# Side-chain changes in a nanobody against a Glycomyces DUF2218 protein

The site on this DUF2218 domain-containing protein from Glycomyces poses a problem of mixed chemistry. Its strands display leucine, isoleucine and methionine beside glutamate and arginine, and the adjoining loops add aspartate, glutamine and tyrosine. A binder has to cover the greasy side chains while accommodating their polar neighbours.

The binder here is a nanobody (VHH), numbered sequentially along its chain rather than by an antibody scheme. None of these designs has been made or assayed, so all structures and binding effects are predictions.

Target sequence: MIETTAIRDDQGALLVSTAEVATPRSANYADLLAELLGRKVPVEPLPGGYRLDFGIGEGLLNFGPESLSLMVIAYDGAALCNLRDALAVHLERLGHRDGLRVVWR

Starting nanobody: QVQLVESGGGLVQAGGSLRLSCVVSGSTSLILEMGWYRQAPGKQRELVAAITIFGNTDYVDSVKGRFTISKDNAKKTVYLQMNSLKPEDTADYFCNLRRRGGRLETVWGQGTQVTVSS

Predicted structure:
């Protein structure tokens, strides 16, 4: 079961989903994923990561020494699912030789 | 609506320390990043320190090793510990946050003055 956290604000319920992907090459994969998706959407560098502006929501990448953390944020479930798929499909393809698997919470 | 309230500014002698606090109040939202900026008279506002939702930090070079940004999520508060203060740190210090509402938005506090005397 994918766990989705709802946070209320002045625009309604904000849906959040997260995943943590174990890899010592987290910064490399974050750079590759940000570059790949940045051809389609605005990308902003952050301390230790990136923000991807999908319009219908956002993706956040956070790289640590042993893991790449993913967060997706949207106001509706269809958008949330689309963002999860956008990050997961591309990351798993980039990291197939490392066996990267994304499991969302 | 969300509001930011800074506190902790004041007059301090060079070499001294201050701790700035910025309390977030109002409706709950996902805060992606909080930061401290400063503006000295006649100068542009500059980033001093930032902290992301993941806890990663960044600092302008001139304050590295002297200033520390931190947050307390339970209190919805971000701090700036300023040590080894120099007269060139004199400025208005502003807290901001970036949050996801209907759109990504930036909210600013009113500022707190820090004056470092020689």
């Amino acid at each position: 079961m994918i766990e989705t956290t709802a946070i209320r604000d002045d625009q309604g319920a904000l849906l959040v989903s997260t995943a943590e992907v174990a890899t010592p090459r987290s910064a490399n994969y974050a750079d590759l994923l940000a570059e790949l998706l940045g051809r389609k959407v605005p990308v902003e560098p952050l301390p230790g990561g990136y923000r991807l502006d999908f319009g219908i929501g956002e993706g956040l990448l956070n790289f640590g020494p042993e893991s790449l953390s993913l967060m997706v944020i949207a106001y509706d479930g269809a958008a949330l699912c689309n963002l999860r798929d956008a990050l997961a499909v591309h990351l798993e393809r980039l990291g197939h030789r490392d066996g990267l698997r994304v499991v969302w919470r | 609506q969300v509001q930011l309230v800074e506190s902790g500014g004041g007059l301090v002698q060079a070499g001294g320390s201050l701790r700035l606090s910025c309390v977030v109040s109002g409706s709950t939202s996902l805060i992606l990043e909080m930061g401290w900026y400063r503006q000295a008279p006649g100068k542009q506002r500059e980033l001093v320190a930032a902290i992301t939702i993941f806890g990663n930090t960044d600092y302008v070079d001139s304050v590295k090793g002297r200033f520390t940004i931190s947050k307390d999520n339970a209190k919805k508060t971000v701090y700036l510990q300023m040590n080894s203060l120099k007269p060139e740190d004199t400025a208005d210090y502003f807290c901001n946050l970036r949050r996801r509402g209907g759109r990504l938005e930036t909210v600013w506090g009113q500022g707190t003055q820090v004056t470092v005397s020689s």

Each mutant is built on, and compared with, the parent sequence, meaning the best design up to that point.

## G101A/G102P

Both CDR3 glycines hydrogen-bond through their backbones to target Y75. This mutant's predicted grip on the target is about as tight as before.

P102 rests against target Q11 and Y75, while A101 only grazes them. The backbone bonds disappear, as does the salt bridge from binder R99 to target D10, so gains and losses may cancel. The parent sequence stays.

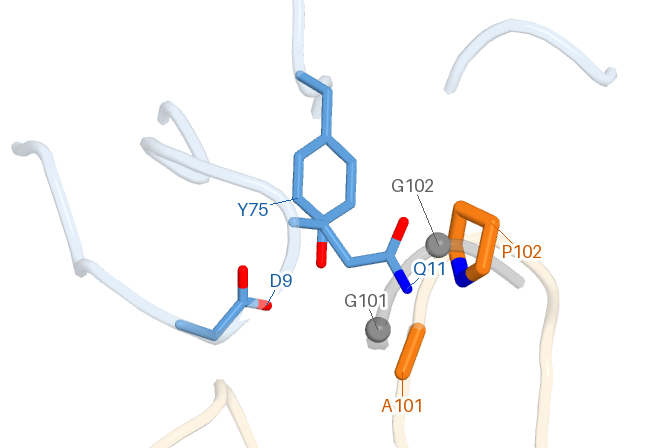
G101A/G102P is shown near target D9, Q11 and Y75, with old side chains gray, new ones orange and target residues blue. Only one of the repeated predictions is pictured each time, with dashes for its possible hydrogen bonds; the description keeps to bonds found in a majority of the models.

## G102R/E105Q

In CDR3, G102 has its backbone bond to target Y75, and E105 has no steady partner. With G102R/E105Q, predicted binding gets much better.

R102 lies against target Q11 and Y75 and hydrogen-bonds with Q11, using the backbone of each residue. Q105 still has no steady contact. Arginine's long chain probably suits this loop, and the added positive charge from both changes may suit the nearby target aspartates. Their contributions cannot be separated, and both enter the parent sequence.

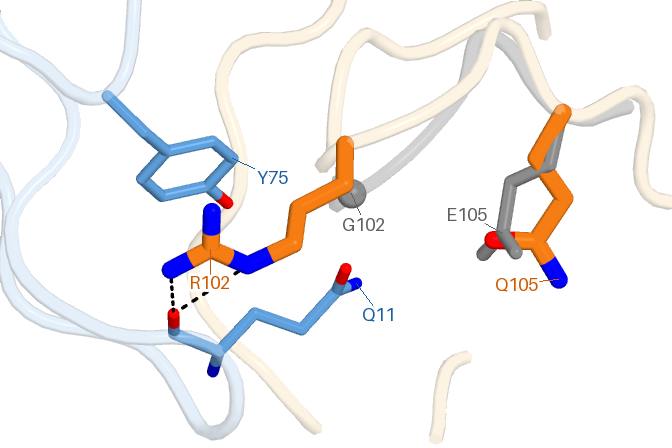
G102R/E105Q is shown with target Q11 and Y75.

## L30I/I53H

L30 in CDR1 touches target I73, and I53 in CDR2 touches target M71. Next to the parent sequence, this mutant is predicted to bind far worse.

I30 shifts to target I7, L14 and V16, while H53 stays against M71. Binder F54 loses M71, and binder R102 no longer lies against target Q11. Isoleucine branches closer to the backbone than leucine and may seat the loops differently, though either change could be responsible.

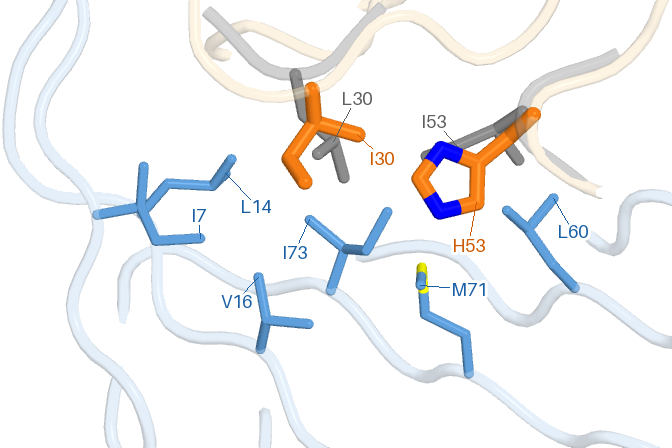
L30I/I53H is shown with target I7, L14, V16, L60, M71 and I73.

## L32S/G101S

L32 in CDR1 skims target R51, E58, L60 and I73, and G101 in CDR3 skims target Q11 and Y75. The double substitution sharply reduces predicted affinity.

The complex cannot be modelled reliably, leaving no new contacts to inspect. Serine may give up useful hydrophobic cover at position 32 or restrict the CDR3 backbone at 101.

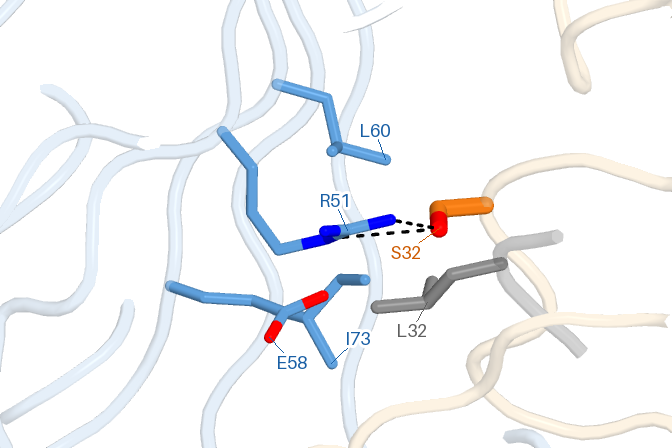
L32S is shown with target R51, E58, L60 and I73.

## L30F/F54V

L30 meets target I73, while F54 in CDR2 covers target L60, N62 and M71. Once these changes are made, the predicted interaction is severely undermined.

No dependable binding arrangement emerges. Both positions remain hydrophobic, so shape is the likely issue: phenylalanine may crowd position 30, or valine may be too short at 54.

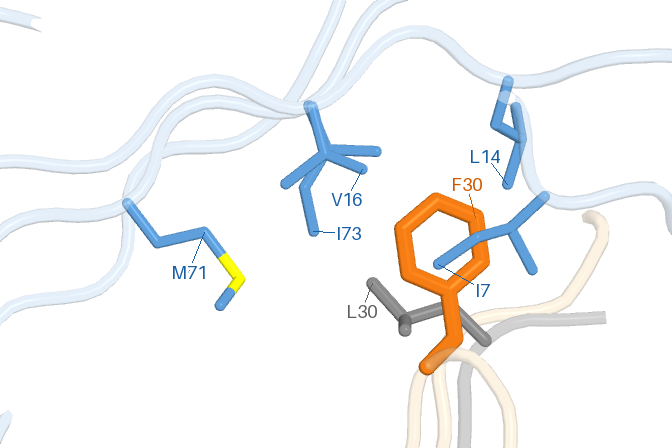
L30F is shown with target I7, L14, V16, M71 and I73.

## F54L/L104M

F54 sits on target L60, N62 and M71, and L104 in CDR3 brushes target R51. The mutant is predicted to engage the target much less strongly than the parent sequence.

Its position on the target is uncertain. Leucine may be a poor substitute for a flat ring on this strand surface, although a cost from methionine cannot be excluded.

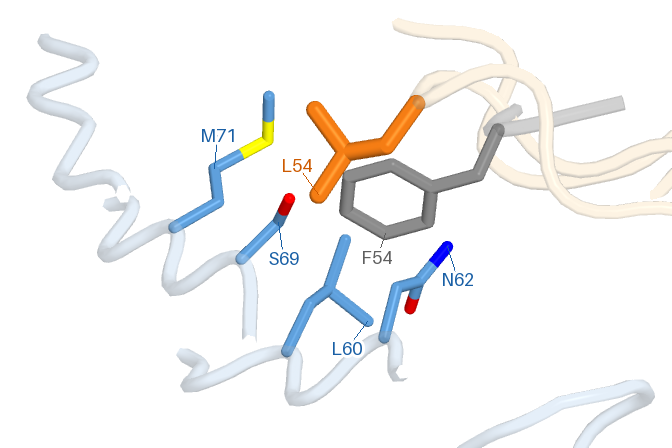
F54L is shown with target L60, N62, S69 and M71.

## R98I/G101R

R98 in CDR3 forms a salt bridge with target E44, close to the like charge of target R51. G101 has only glancing contact with target Q11 and Y75. The mutant's modelled grip is far looser than before.

I98 leans on R51, and R101 touches Q11 and pairs with target D10. However, the E44 bridge is gone, along with the bond from binder R102's backbone to Q11. The new charge pair apparently fails to compensate.

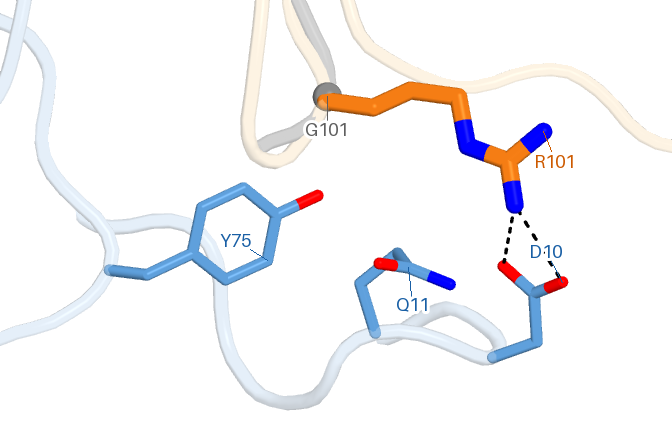
G101R is shown with target D10, Q11 and Y75.

## T28Q/R98Y

T28 in CDR1 hydrogen-bonds to the backbone of target R8, and R98 pairs with target E44. With T28Q/R98Y, predicted binding gets much worse.

Q28 only brushes target R8 and D9, and Y98 finds no steady partner. Both polar links are lost, which plausibly outweighs the new contacts of binder L30 and R100 with target L14.

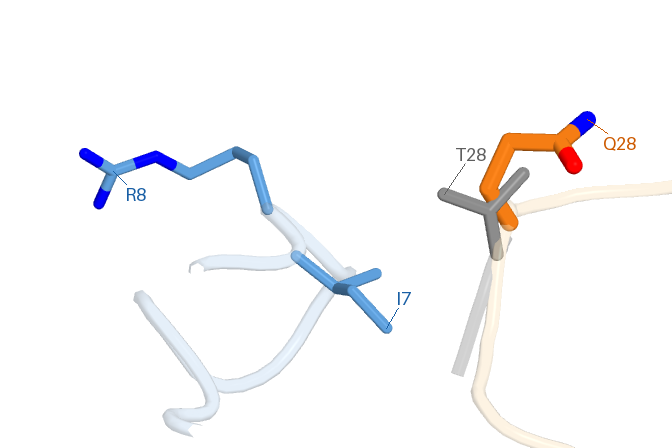
T28Q is shown with target I7 and R8.

## E33R/F54W

E33 in CDR1 lightly touches target L46 and P47, and F54 covers target L60, N62 and M71. Compared with the parent sequence, this mutant is expected to bind worse.

R33 grazes only L46. W54 keeps phenylalanine's partners and adds target L61 and S69, but binder I53 loses M71, and binder T28 loses its bond to target R8. The larger ring may displace its neighbours, or the charge reversal may be costly.

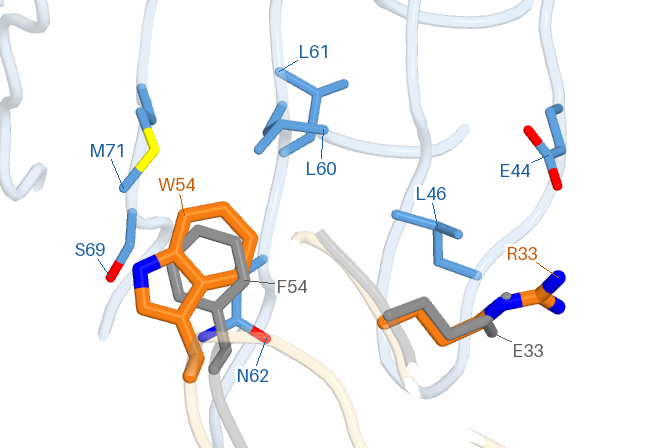
E33R/F54W is shown with target E44, L46, L60, L61, N62, S69 and M71.

## R98K/G101E

R98 bridges to target E44, and G101 sits at the fringe of target Q11 and Y75. This substitution pair greatly reduces computed affinity.

The model gives no trustworthy placement. Lysine keeps the charge but lacks arginine's reach and hydrogen-bonding geometry, while glutamate may be repelled by target D9 and D10. Either could account for the loss.

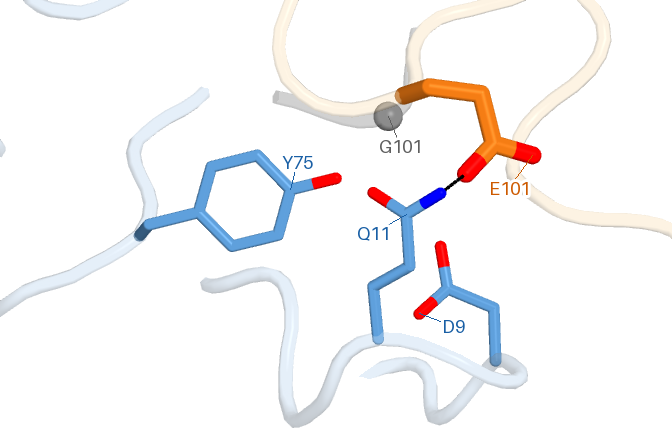
G101E is shown with target D9, Q11 and Y75.

## I53H/R100I

I53 touches target M71. R100 in CDR3 lies along target G57 and E58, forming a salt bridge with E58 and a hydrogen bond to the backbone of target G55. Once both changes are made, the predicted interaction is greatly strengthened.

I100 fits against target E58, L60 and I73, and binder L32 also settles onto L60. H53 has little contact with M71. Covering the hydrophobic strand residues seems worth more than arginine's polar bonds. I53H also appears in a much weaker mutant, which points toward R100I without isolating it. Both changes join the parent sequence.

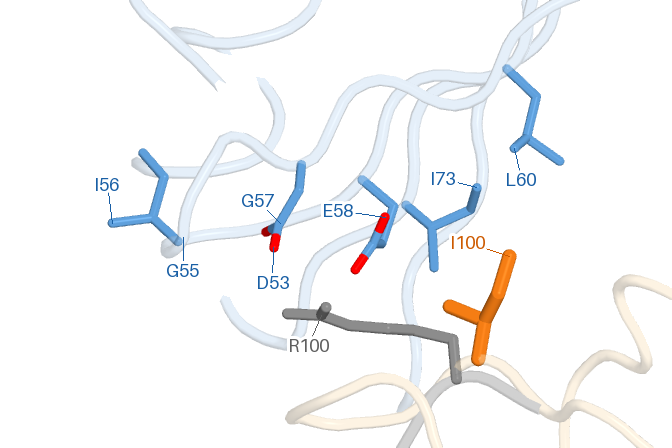
R100I is shown with target D53, G55, I56, G57, E58, L60 and I73.

## T28A/S29F

In the updated parent sequence, T28 only grazes target D9, while its CDR1 neighbour S29 rests on D9 and hydrogen-bonds to it. The mutant is predicted to engage the target more strongly than its parent.

A28 and F29 make only light contact around target I7 and D9, and binder Q105 gains a hydrogen bond to target Q11. The contacts at the changed positions do not explain the gain. Both changes are carried forward.

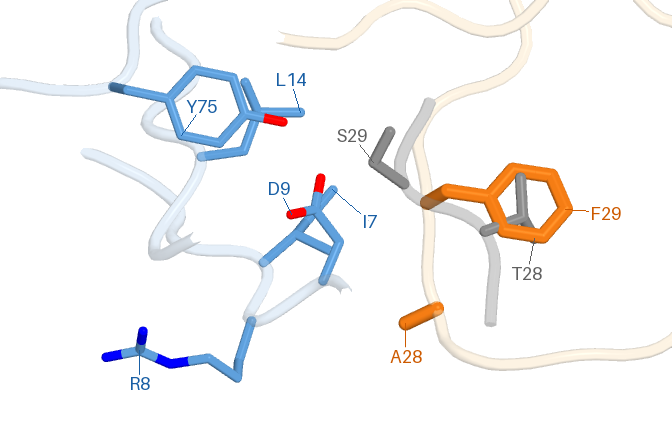
T28A/S29F is shown with target I7, R8, D9, L14 and Y75.

## T52H/F54K

In CDR2, T52 rests on target P47, and F54 on target L60, N62 and M71. This mutant's predicted grip is much looser than before.

No reliable model of the complex results. Lysine would bring a charge onto a largely nonpolar patch, and histidine may be too bulky beside the proline.

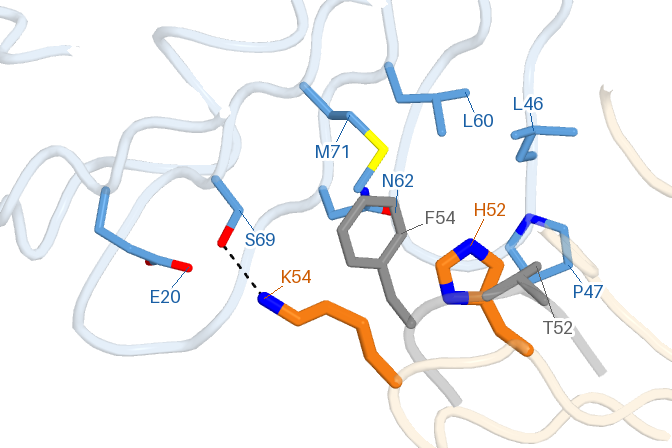
T52H/F54K is shown with target E20, L46, P47, L60, N62, S69 and M71.

## L30Q/L104A

L30 now contacts target L14 and I73, and L104 lies against target R51. With L30Q/L104A, modelled binding gets far worse.

Q30 touches target I7 instead, and A104 hardly reaches R51. The hydrogen bonds from binder Q105 to target Q11 and from binder R102 to Q11's backbone also disappear. Both changes strip away nonpolar contact, a likely cause of the decline.

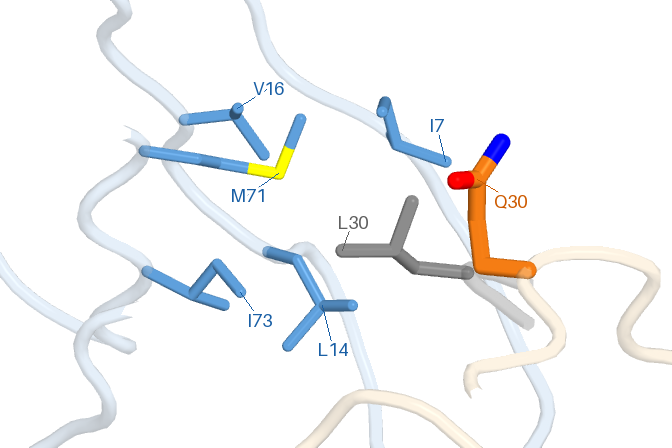
L30Q is shown with target I7, L14, V16, M71 and I73.

## D58R/G101F

D58 in CDR2 touches target P47, and G101 skims target Q11 and Y75. Beside the parent sequence, this mutant is predicted to bind much worse.

R58 keeps the P47 contact, and F101 presses against target D9. Binder R99 loses its bridge to target D10, and binder R102's backbone releases Q11. The ring may disturb CDR3's polar network, though the charge reversal at 58 could also contribute.

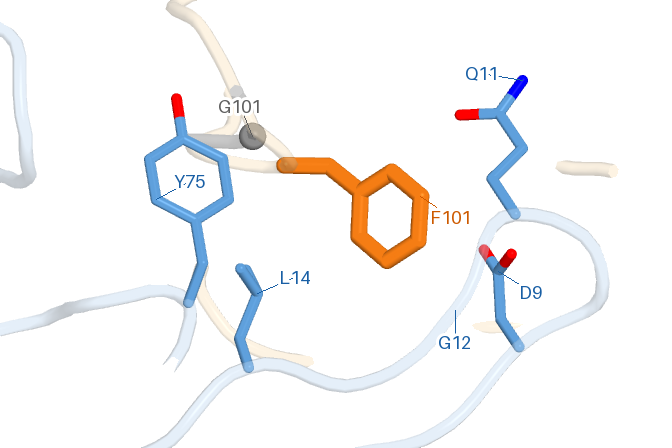
G101F is shown with target D9, Q11, G12, L14 and Y75.

## A28E/I100W

A28 sits lightly against target I7, R8 and D9, while I100 covers target L60 and I73. The double substitution reduces predicted affinity.

E28 touches I7, and W100 retains L60 and I73 while hydrogen-bonding to target E58. These contacts offer no clear explanation. Glutamate near target D9 may be unfavourable, or tryptophan may fit less comfortably than isoleucine.

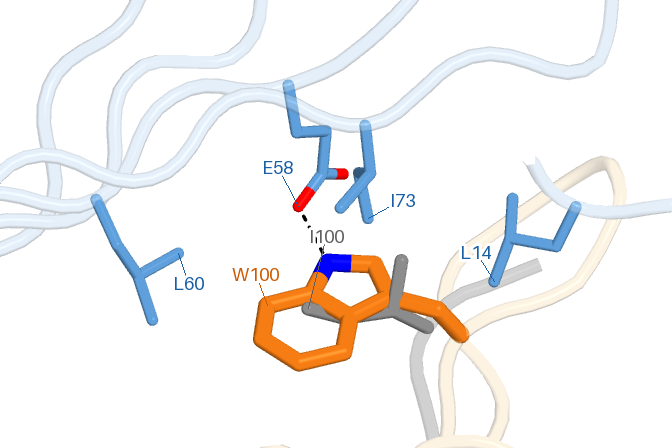
I100W is shown with target L14, E58, L60 and I73.

## Resulting design and site preferences

The best design overall carries T28A/S29F/I53H/R100I/G102R/E105Q. It is predicted to bind far better than the starting nanobody, and its interface is modelled with confidence.

Final nanobody: QVQLVESGGGLVQAGGSLRLSCVVSGSAFLILEMGWYRQAPGKQRELVAAITHFGNTDYVDSVKGRFTISKDNAKKTVYLQMNSLKPEDTADYFCNLRRIGRRLQTVWGQGTQVTVSS

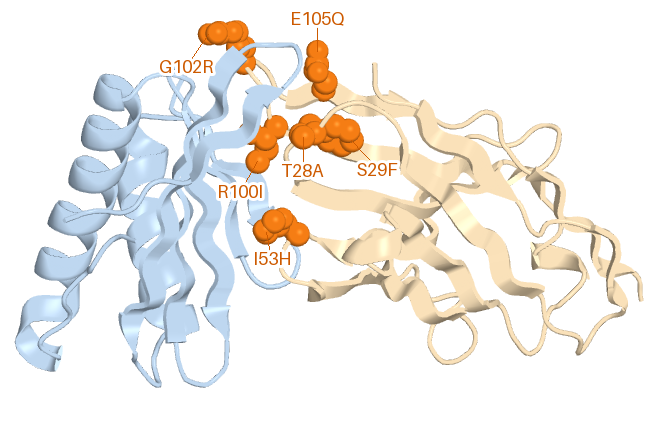
The whole final complex is shown with the target pale blue, the binder pale orange and side chains that differ from the start as orange spheres.

Because every mutant combines changes, preferences at single positions are inferences. Over the target's strands, the predictions favor closely fitted hydrophobic side chains. Binder L30 covers target L14 and I73, binder L32 and I100 meet target L60, and binder F54 spans target L60, N62 and M71. Every mutant that replaces L30 or F54 scores as a weaker predicted binder, even with another hydrophobic residue.

Around this centre, the predictions favor arginines: binder R98 pairs with target E44, R99 with target D9 and D10, and R102 lies against target Q11 and Y75. Binder Q105 also bonds to Q11, and binder L104 rests on target R51. In CDR2, T52, N56 and D58 gather around target P47, with N56 hydrogen-bonding to its backbone and to target N62.

The predictions argue against replacing binder R98, putting polar residues at 30, 32 or 54, adding acids near the target's aspartate loop, or going beyond glycine or alanine at 101. They favor a snug hydrophobic centre with polar partners at its rim over simply adding bulk or salt bridges.